Q: The target is a Nudix hydrolase domain-containing protein from unclassified Phycisphaerae.

Target sequence: MQTPVREGVVIVVVRDSRFLVIRRAAGILAGGAWCFVGGAIESGESQPAAAAREFHEEIGGRIRPIRKVWESCPSPTLKLHWWLAELNGEALRANPAEVAEFRWCTADEIERLEGLLPGNREFLTLLAQGELTL

Starting nanobody, numbered sequentially: QVQLQESGGGLVQAGGSLRLSCAASGSISSLETIDWDRQAPGKQRELVATILRDGATYYADSVKGRFTISRDNAKNTVYLQMNSLKPEDTAVYYCNALELDKHATYGLYWGQGTQVTVSS

Folding the sequences together gives this model.
């Protein structure tokens, strides 16, 4: 079967053993849910370029993408590329149309968040099991 | 949030036909993909047919030429017409859908499945 695969990036920013997570704005898909920052890859765009662009659009800061740490396939037609990145800018500013708030959380704190998106929970489980390395 | 409910399964003789329906609780016109999967006892779930938002369709080699996926946006329903059925088509058939936005946030929706049994 030769269906087209849609592709996106998920950005894993780590600082002082904490991850940056966002609560999604109310007016978008899965509004109010918690997740890592992510975005669709645009035509002709590399994965690290998509990560940097999407992070800046949603949270206002700049990141340096380091490496891909995981690929998830939530469906046969969707692939997500998970990128480790470090924060490289000064200030973060949530785009209120897309992000209601952001928070620096340990993995345990994220697992206890109400409304965490399922793929994000899977990432943390694999990380805790040693199946993924940051 | 979209809820999906399959119907139309049953027992049919080899060589026969069935039409499965997947009724959605909301609009299906914006869903990125709508799929039919199947799972036979002791086997892994396999993708059978896909219809994209733009109407393009795709089929597994094992069903190509025998199965047709289609949709009726006015009725919020997706169909799987299954012709020339074989005992190997015996499985639970699941309707599922992907909703996808520009932020790569997604929704996955699954029906509960409908049993298709093809006797020899």
């Amino acid at each position: 079967m030769q269906t087209p695969v849609r592709e996106g990036v998920v950005i894993v920013v780590v600082r002082d053993s904490r991850f940056l997570v966002i609560r999604r704005a109310a007016g978008i898909l899965a509004g109010g849910a918690w997740c890592f920052v992510g975005g669709a890859i645009e035509s002709g765009e590399s994965q690290p370029a998509a990560a940097a662009r999407e992070f800046h659009e949603e949270i206002g800061g700049r990141i340096r993408p380091i490496r891909k740490v995981w690929e998830s396939c939530p469906s046969p037609t969707l692939k997500l590329h998970w990128w480790l990145a470090e924060l490289n800018g000064e200030a973060l500013r949530a785009n209120p149309a897309e992000v209601a708030e952001f928070r620096w959380c340990t993995a345990d704190e994220i697992e206890r968040l109400e409304g965490l998106l399922p793929g994000n929970r899977e990432f943390l489980t694999l990380l805790a099991q040693g199946e993924l390395t940051l | 949030q979209v809820q999906l409910q399959e119907s139309g399964g049953g027992l049919v003789q080899a060589g026969g036909s069935l039409r499965l329906s997947c009724a959605a609780s909301g609009s299906i016109s914006s869903l990125e993909t709508i799929d039919w999967d199947r799972q036979a006892p002791g086997k892994q779930r396999e993708l059978v047919a896909t219809i994209l938002r733009d109407g393009a369709t795709y089929y597994a080699d094992s069903v190509k030429g025998r199965f047709t996926i289609s949709r009726d946006n006015a009725k919020n329903t997706v169909y799987l017409q299954m012709n020339s059925l074989k005992p190997e088509d015996t499985a639970v058939y699941y309707c599922n859908a992907l909703e996808l936005d520009k932020h790569a946030t997604y929704g996955l929706y699954w029906g509960q499945g409908t049993q298709v049994t093809v006797s020899s």

A: All structures and outcomes here are computed, with each effect judged by comparing the scores of predicted interfaces.

Q: What does D101V do in the binder's CDR3?

A: It is computed to be strongly unfavorable. Asp101 forms a salt bridge with the target's Arg24 and rests against its Leu29. Valine cannot pair with arginine, and the variant has no reliable predicted placement, which suggests the charge matters.

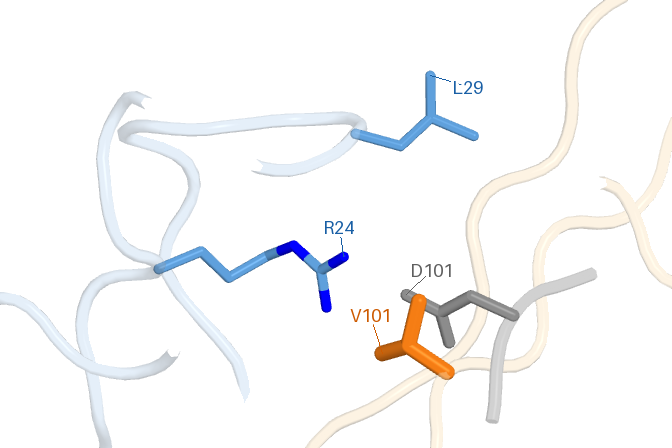
D101V beside target Arg24 and Leu29, with the old side chain gray, the new one orange and target residues blue. The close-ups each come from a single predicted structure, whose polar contacts are dashed; a bond that most other predictions lack is treated as absent in the text.

Q: And Y106I, in the same loop?

A: This is expected to hurt badly. Tyr106 lies against target Pro74, Leu78 and Leu80 and hydrogen-bonds to the backbone of Gly119. Isoleucine is hydrophobic too, but probably lacks the reach for this patch, and the binding mode becomes uncertain.

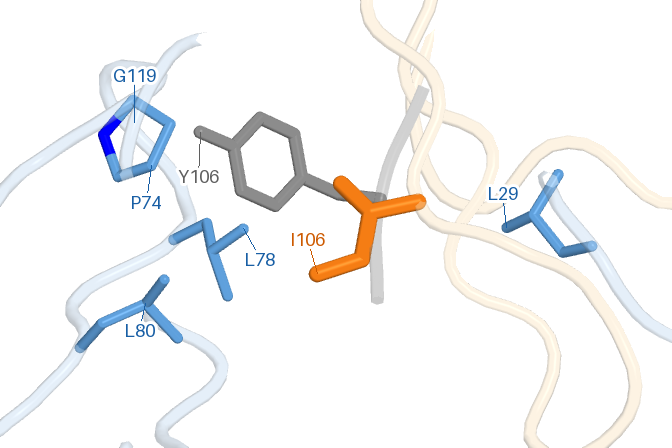
Y106I overlaid on the earlier pose, near target Pro74, Leu78, Leu80 and Gly119.

Q: How does Y58S fare in CDR2?

A: The variant is inferior by the score. Tyr58 covers the target's N-terminal stretch, Met1 through Pro4. Serine keeps a hydroxyl but gives up the ring, likely the useful part, and no dependable complex emerges.

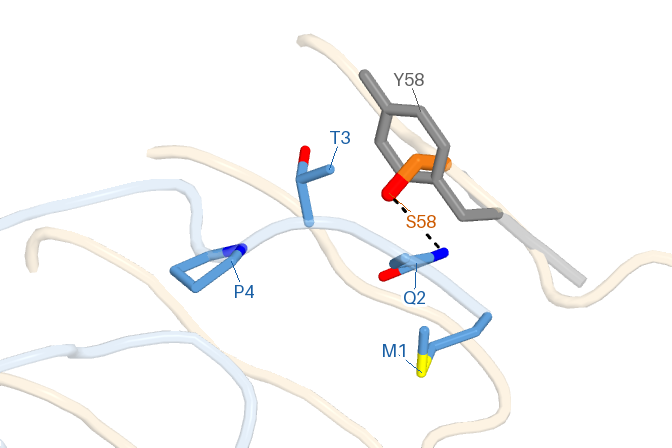
Y58S beside target Met1, Gln2, Thr3 and Pro4.

Q: What about H103N in CDR3?

A: It is expected to help, and becomes the best design so far. Like histidine, Asn103 hydrogen-bonds to target Glu58 and Glu98 and pairs backbone to backbone with Gly39. Only the packing against Glu98 goes. A smaller polar group may fit this acidic spot more easily, though the contacts show no obvious gain.

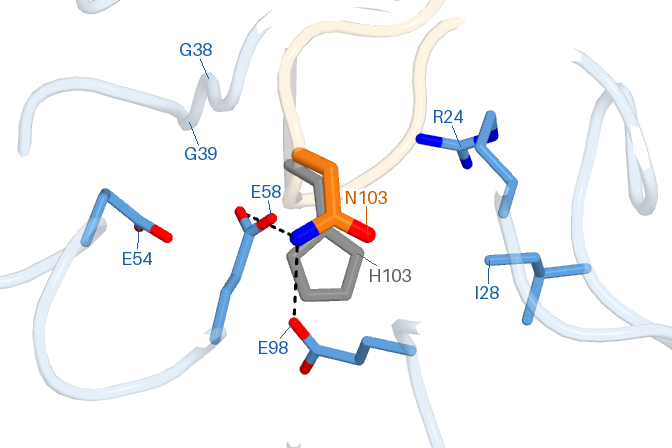
H103N among target residues including Gly39, Glu58 and Glu98.

Q: With Asn103 in place, what does T33V do in CDR1?

A: By the score, it is far inferior. Threonine and valine both touch target Thr77, so the contacts leave the drop unexplained. Chemically, a hydroxyl has become a methyl on a side chain of similar shape.

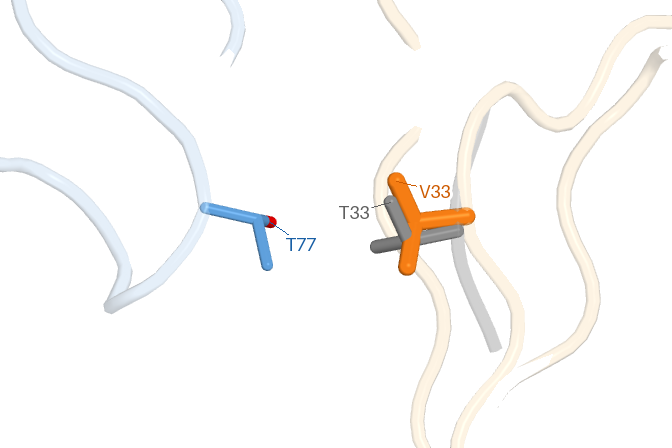
T33V next to target Thr77.

Q: And K102G in CDR3?

A: That is computed to be very unfavorable. In the best design so far, Lys102 makes a salt bridge with target Glu98 and a backbone hydrogen bond with Ala40. Glycine removes the charge and may loosen the loop, and the prediction no longer settles on a placement.

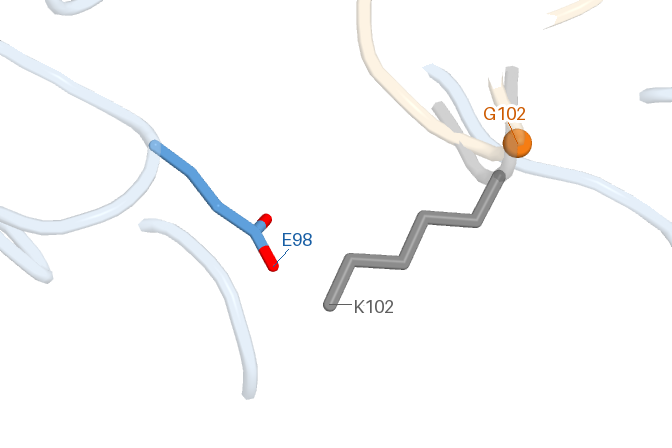
K102G overlaid on the earlier pose, near target Glu98.

Q: What happens with A104F, also in CDR3?

A: The mutation is computed to be favorable and is carried forward. Ala104 touches only target Gly39, whereas phenylalanine also reaches Arg6, Glu7, Gly8, Ala40, Leu78 and Leu80. The ring appears to fill vacant space over the target's strands. That seemingly outweighs two costs: binder Lys102 loses its backbone bond to Ala40, and binder Arg53 comes close to the like-charged Arg6.

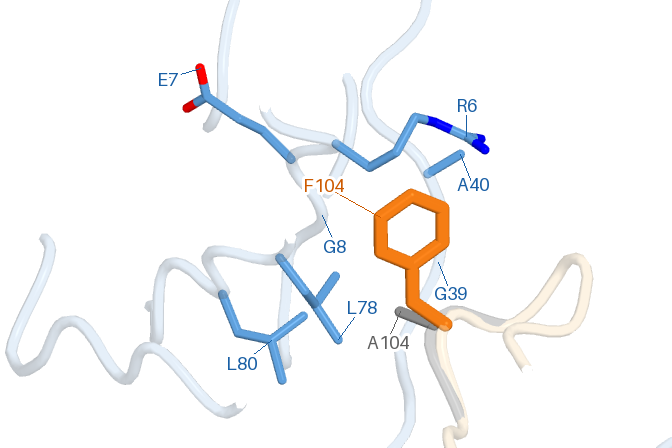
A104F with target Arg6, Glu7, Gly8, Gly39, Ala40, Leu78 and Leu80.

Q: On the Asn103 and Phe104 background, how does E32L do in CDR1?

A: It is expected to hurt considerably. Glu32 lies against target Arg6 and forms a salt bridge with it. Leucine offers similar bulk without the charge, and the complex cannot be modelled with confidence, so the ion pair probably counts.

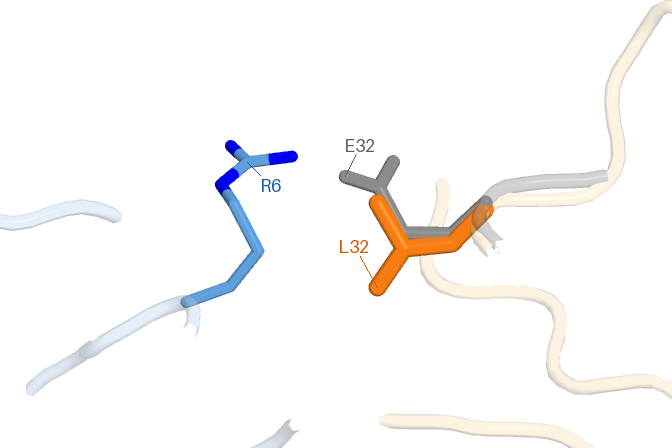
E32L overlaid on the earlier pose, near target Arg6.

Q: What does D101S give in CDR3?

A: A variant that is much inferior by the score. Serine still touches target Leu29, but the salt bridge to Arg24 is gone. Binder Lys102 and Asn103 also lose their bonds to target Glu98, hinting that aspartate helps position the loop. The Arg53 approach to target Arg6 disappears too, without rescuing the result.

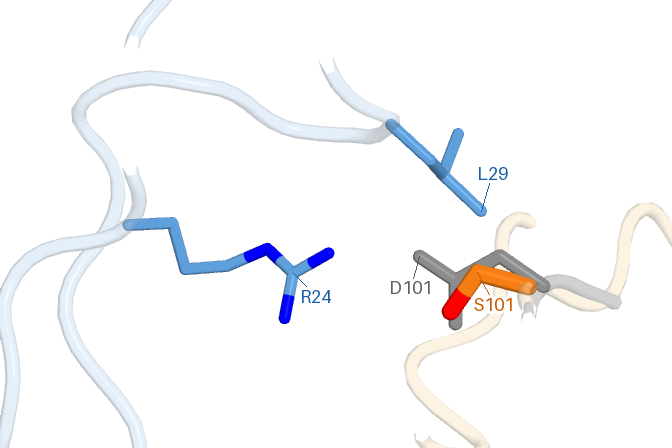
D101S beside target Arg24 and Leu29.

Q: And T33A in CDR1?

A: This one is superior by the score and joins the best design so far. Alanine keeps the contact with target Thr77, so the contacts do not account for the gain. Given valine's result, a small unbranched residue may fit best, with threonine's hydroxyl perhaps making its bulk more tolerable than valine's.

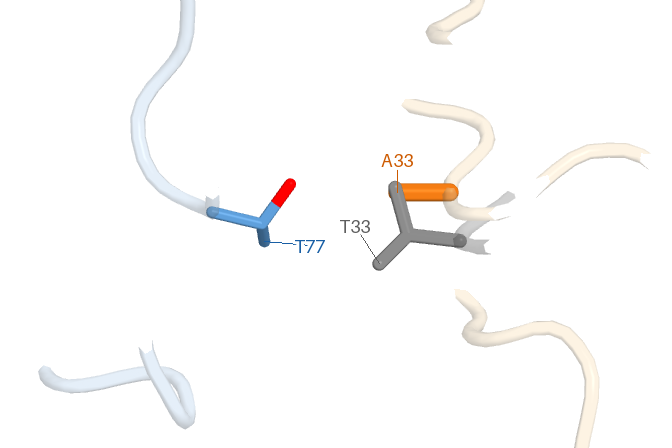
T33A next to target Thr77.

Q: How about L98V in CDR3?

A: It is computed to be highly unfavorable. Leu98 meets target Leu78, while the shorter valine only grazes Ser75. Binder Leu47 and Thr50 also lose contact with target Met1 and Thr3, respectively, and Asn103 loses its backbone bond to Gly39. Leucine's length seems to help seat the whole nanobody.

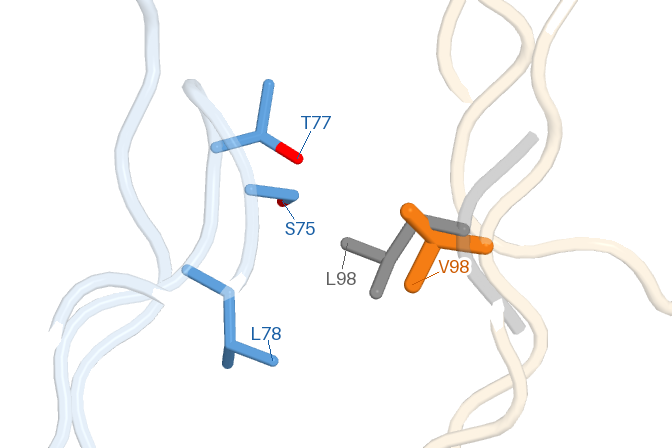
L98V near target Ser75, Thr77 and Leu78.

Q: What is the effect of D101N in CDR3?

A: Expect it to hurt greatly. Asparagine nearly matches aspartate's shape and keeps the contact with target Leu29, but loses the Arg24 salt bridge. Together with valine and serine, this points to the negative charge itself as what the position needs.

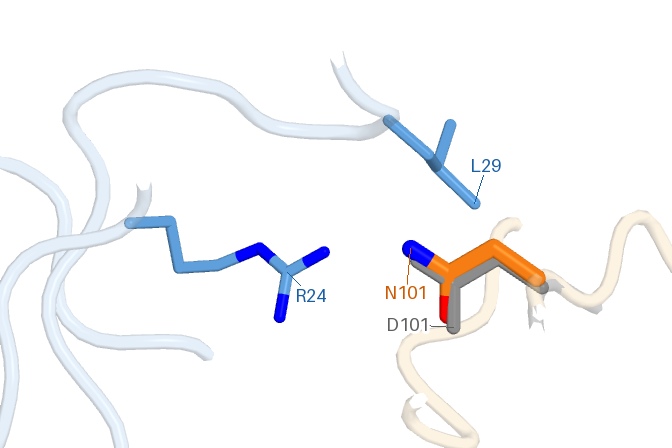
D101N beside target Arg24 and Leu29.

Q: And L100I, one position earlier?

A: It is computed to be about neutral, so leucine stays. Both isomers lie against target Arg6 and Leu78. Binder Leu98 picks up a contact with target Thr77, to no evident benefit. Either hydrophobic shape seems to serve.

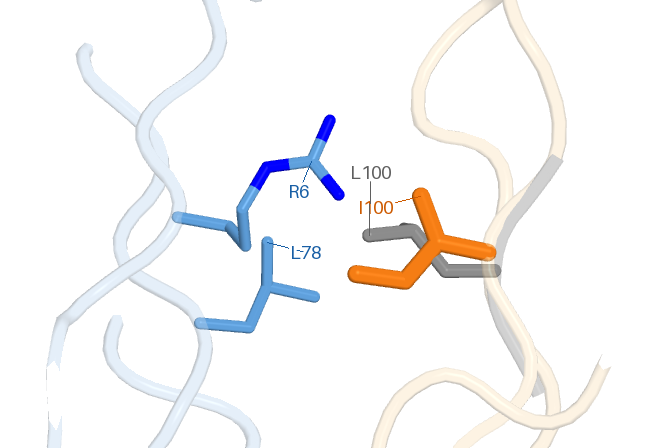
L100I with target Arg6 and Leu78.

Q: What comes of G107L in CDR3?

A: It is expected to help, and is kept. Glycine hardly reaches Leu29, on a target loop, whereas leucine sits against it as binder Thr105 gives up its own contact there. A leucine pair plausibly buries this hydrophobic side chain better.

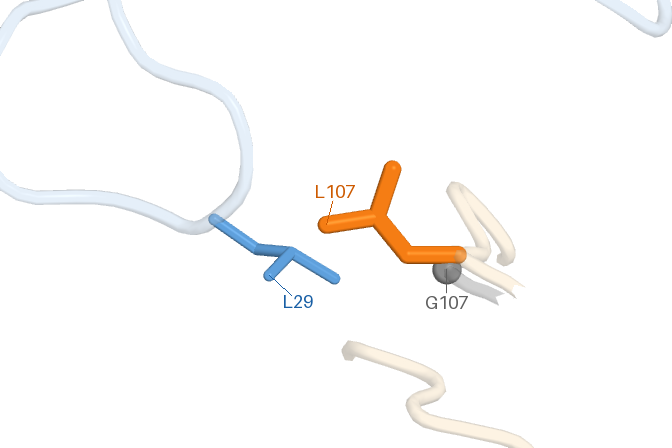
G107L next to target Leu29.

Q: And L52E in CDR2?

A: That is computed to be unfavorable. Leucine rests on target Pro4, and glutamate trades this for a salt bridge with Arg6. Binder Ala33, Thr50 and Leu100 also lose their respective contacts with target Thr77, Thr3 and Arg6. The new ion pair apparently does not repay the lost packing.

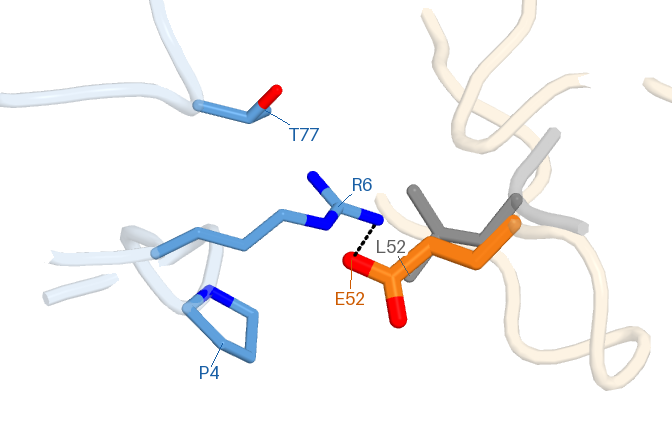
L52E near target Pro4, Arg6 and Thr77.

Q: Which design is best overall?

A: The one carrying T33A/H103N/A104F/G107L. It is far superior to the start by the score, and its interface is predicted with confidence.

Its sequence: QVQLQESGGGLVQAGGSLRLSCAASGSISSLEAIDWDRQAPGKQRELVATILRDGATYYADSVKGRFTISRDNAKNTVYLQMNSLKPEDTAVYYCNALELDKNFTYLLYWGQGTQVTVSS

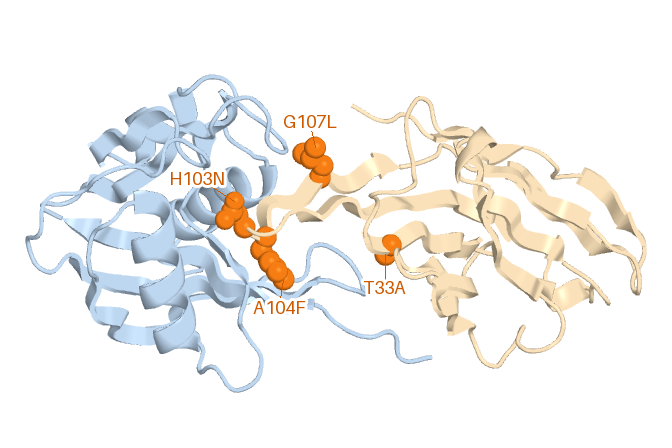
The final complex, with the target pale blue, the binder pale orange and the side chains that differ from the start as orange spheres.

Q: What does this target want from a binder?

A: The predictions favor an interface led by CDR3 and held by charge pairs: binder Asp101 with target Arg24, Lys102 with Glu98 and, from CDR1, Glu32 with Arg6. They also favor broad hydrophobic coverage, with Phe104 and Tyr106 over target Leu78 and Leu80, Leu98 and either leucine or isoleucine at 100 against Leu78, and Leu107 against Leu29. In CDR2, Leu52 and Tyr58 cover the target's N-terminal stretch. Compact residues do best at two binder positions: asparagine at 103, bonding to target Gly39 and Glu98, and alanine at 33, beside Thr77.

The predictions disfavor neutralizing those charge pairs, shrinking Tyr58, Leu98 or Tyr106, placing valine at 33, and trading the packing of Leu52 for a charge.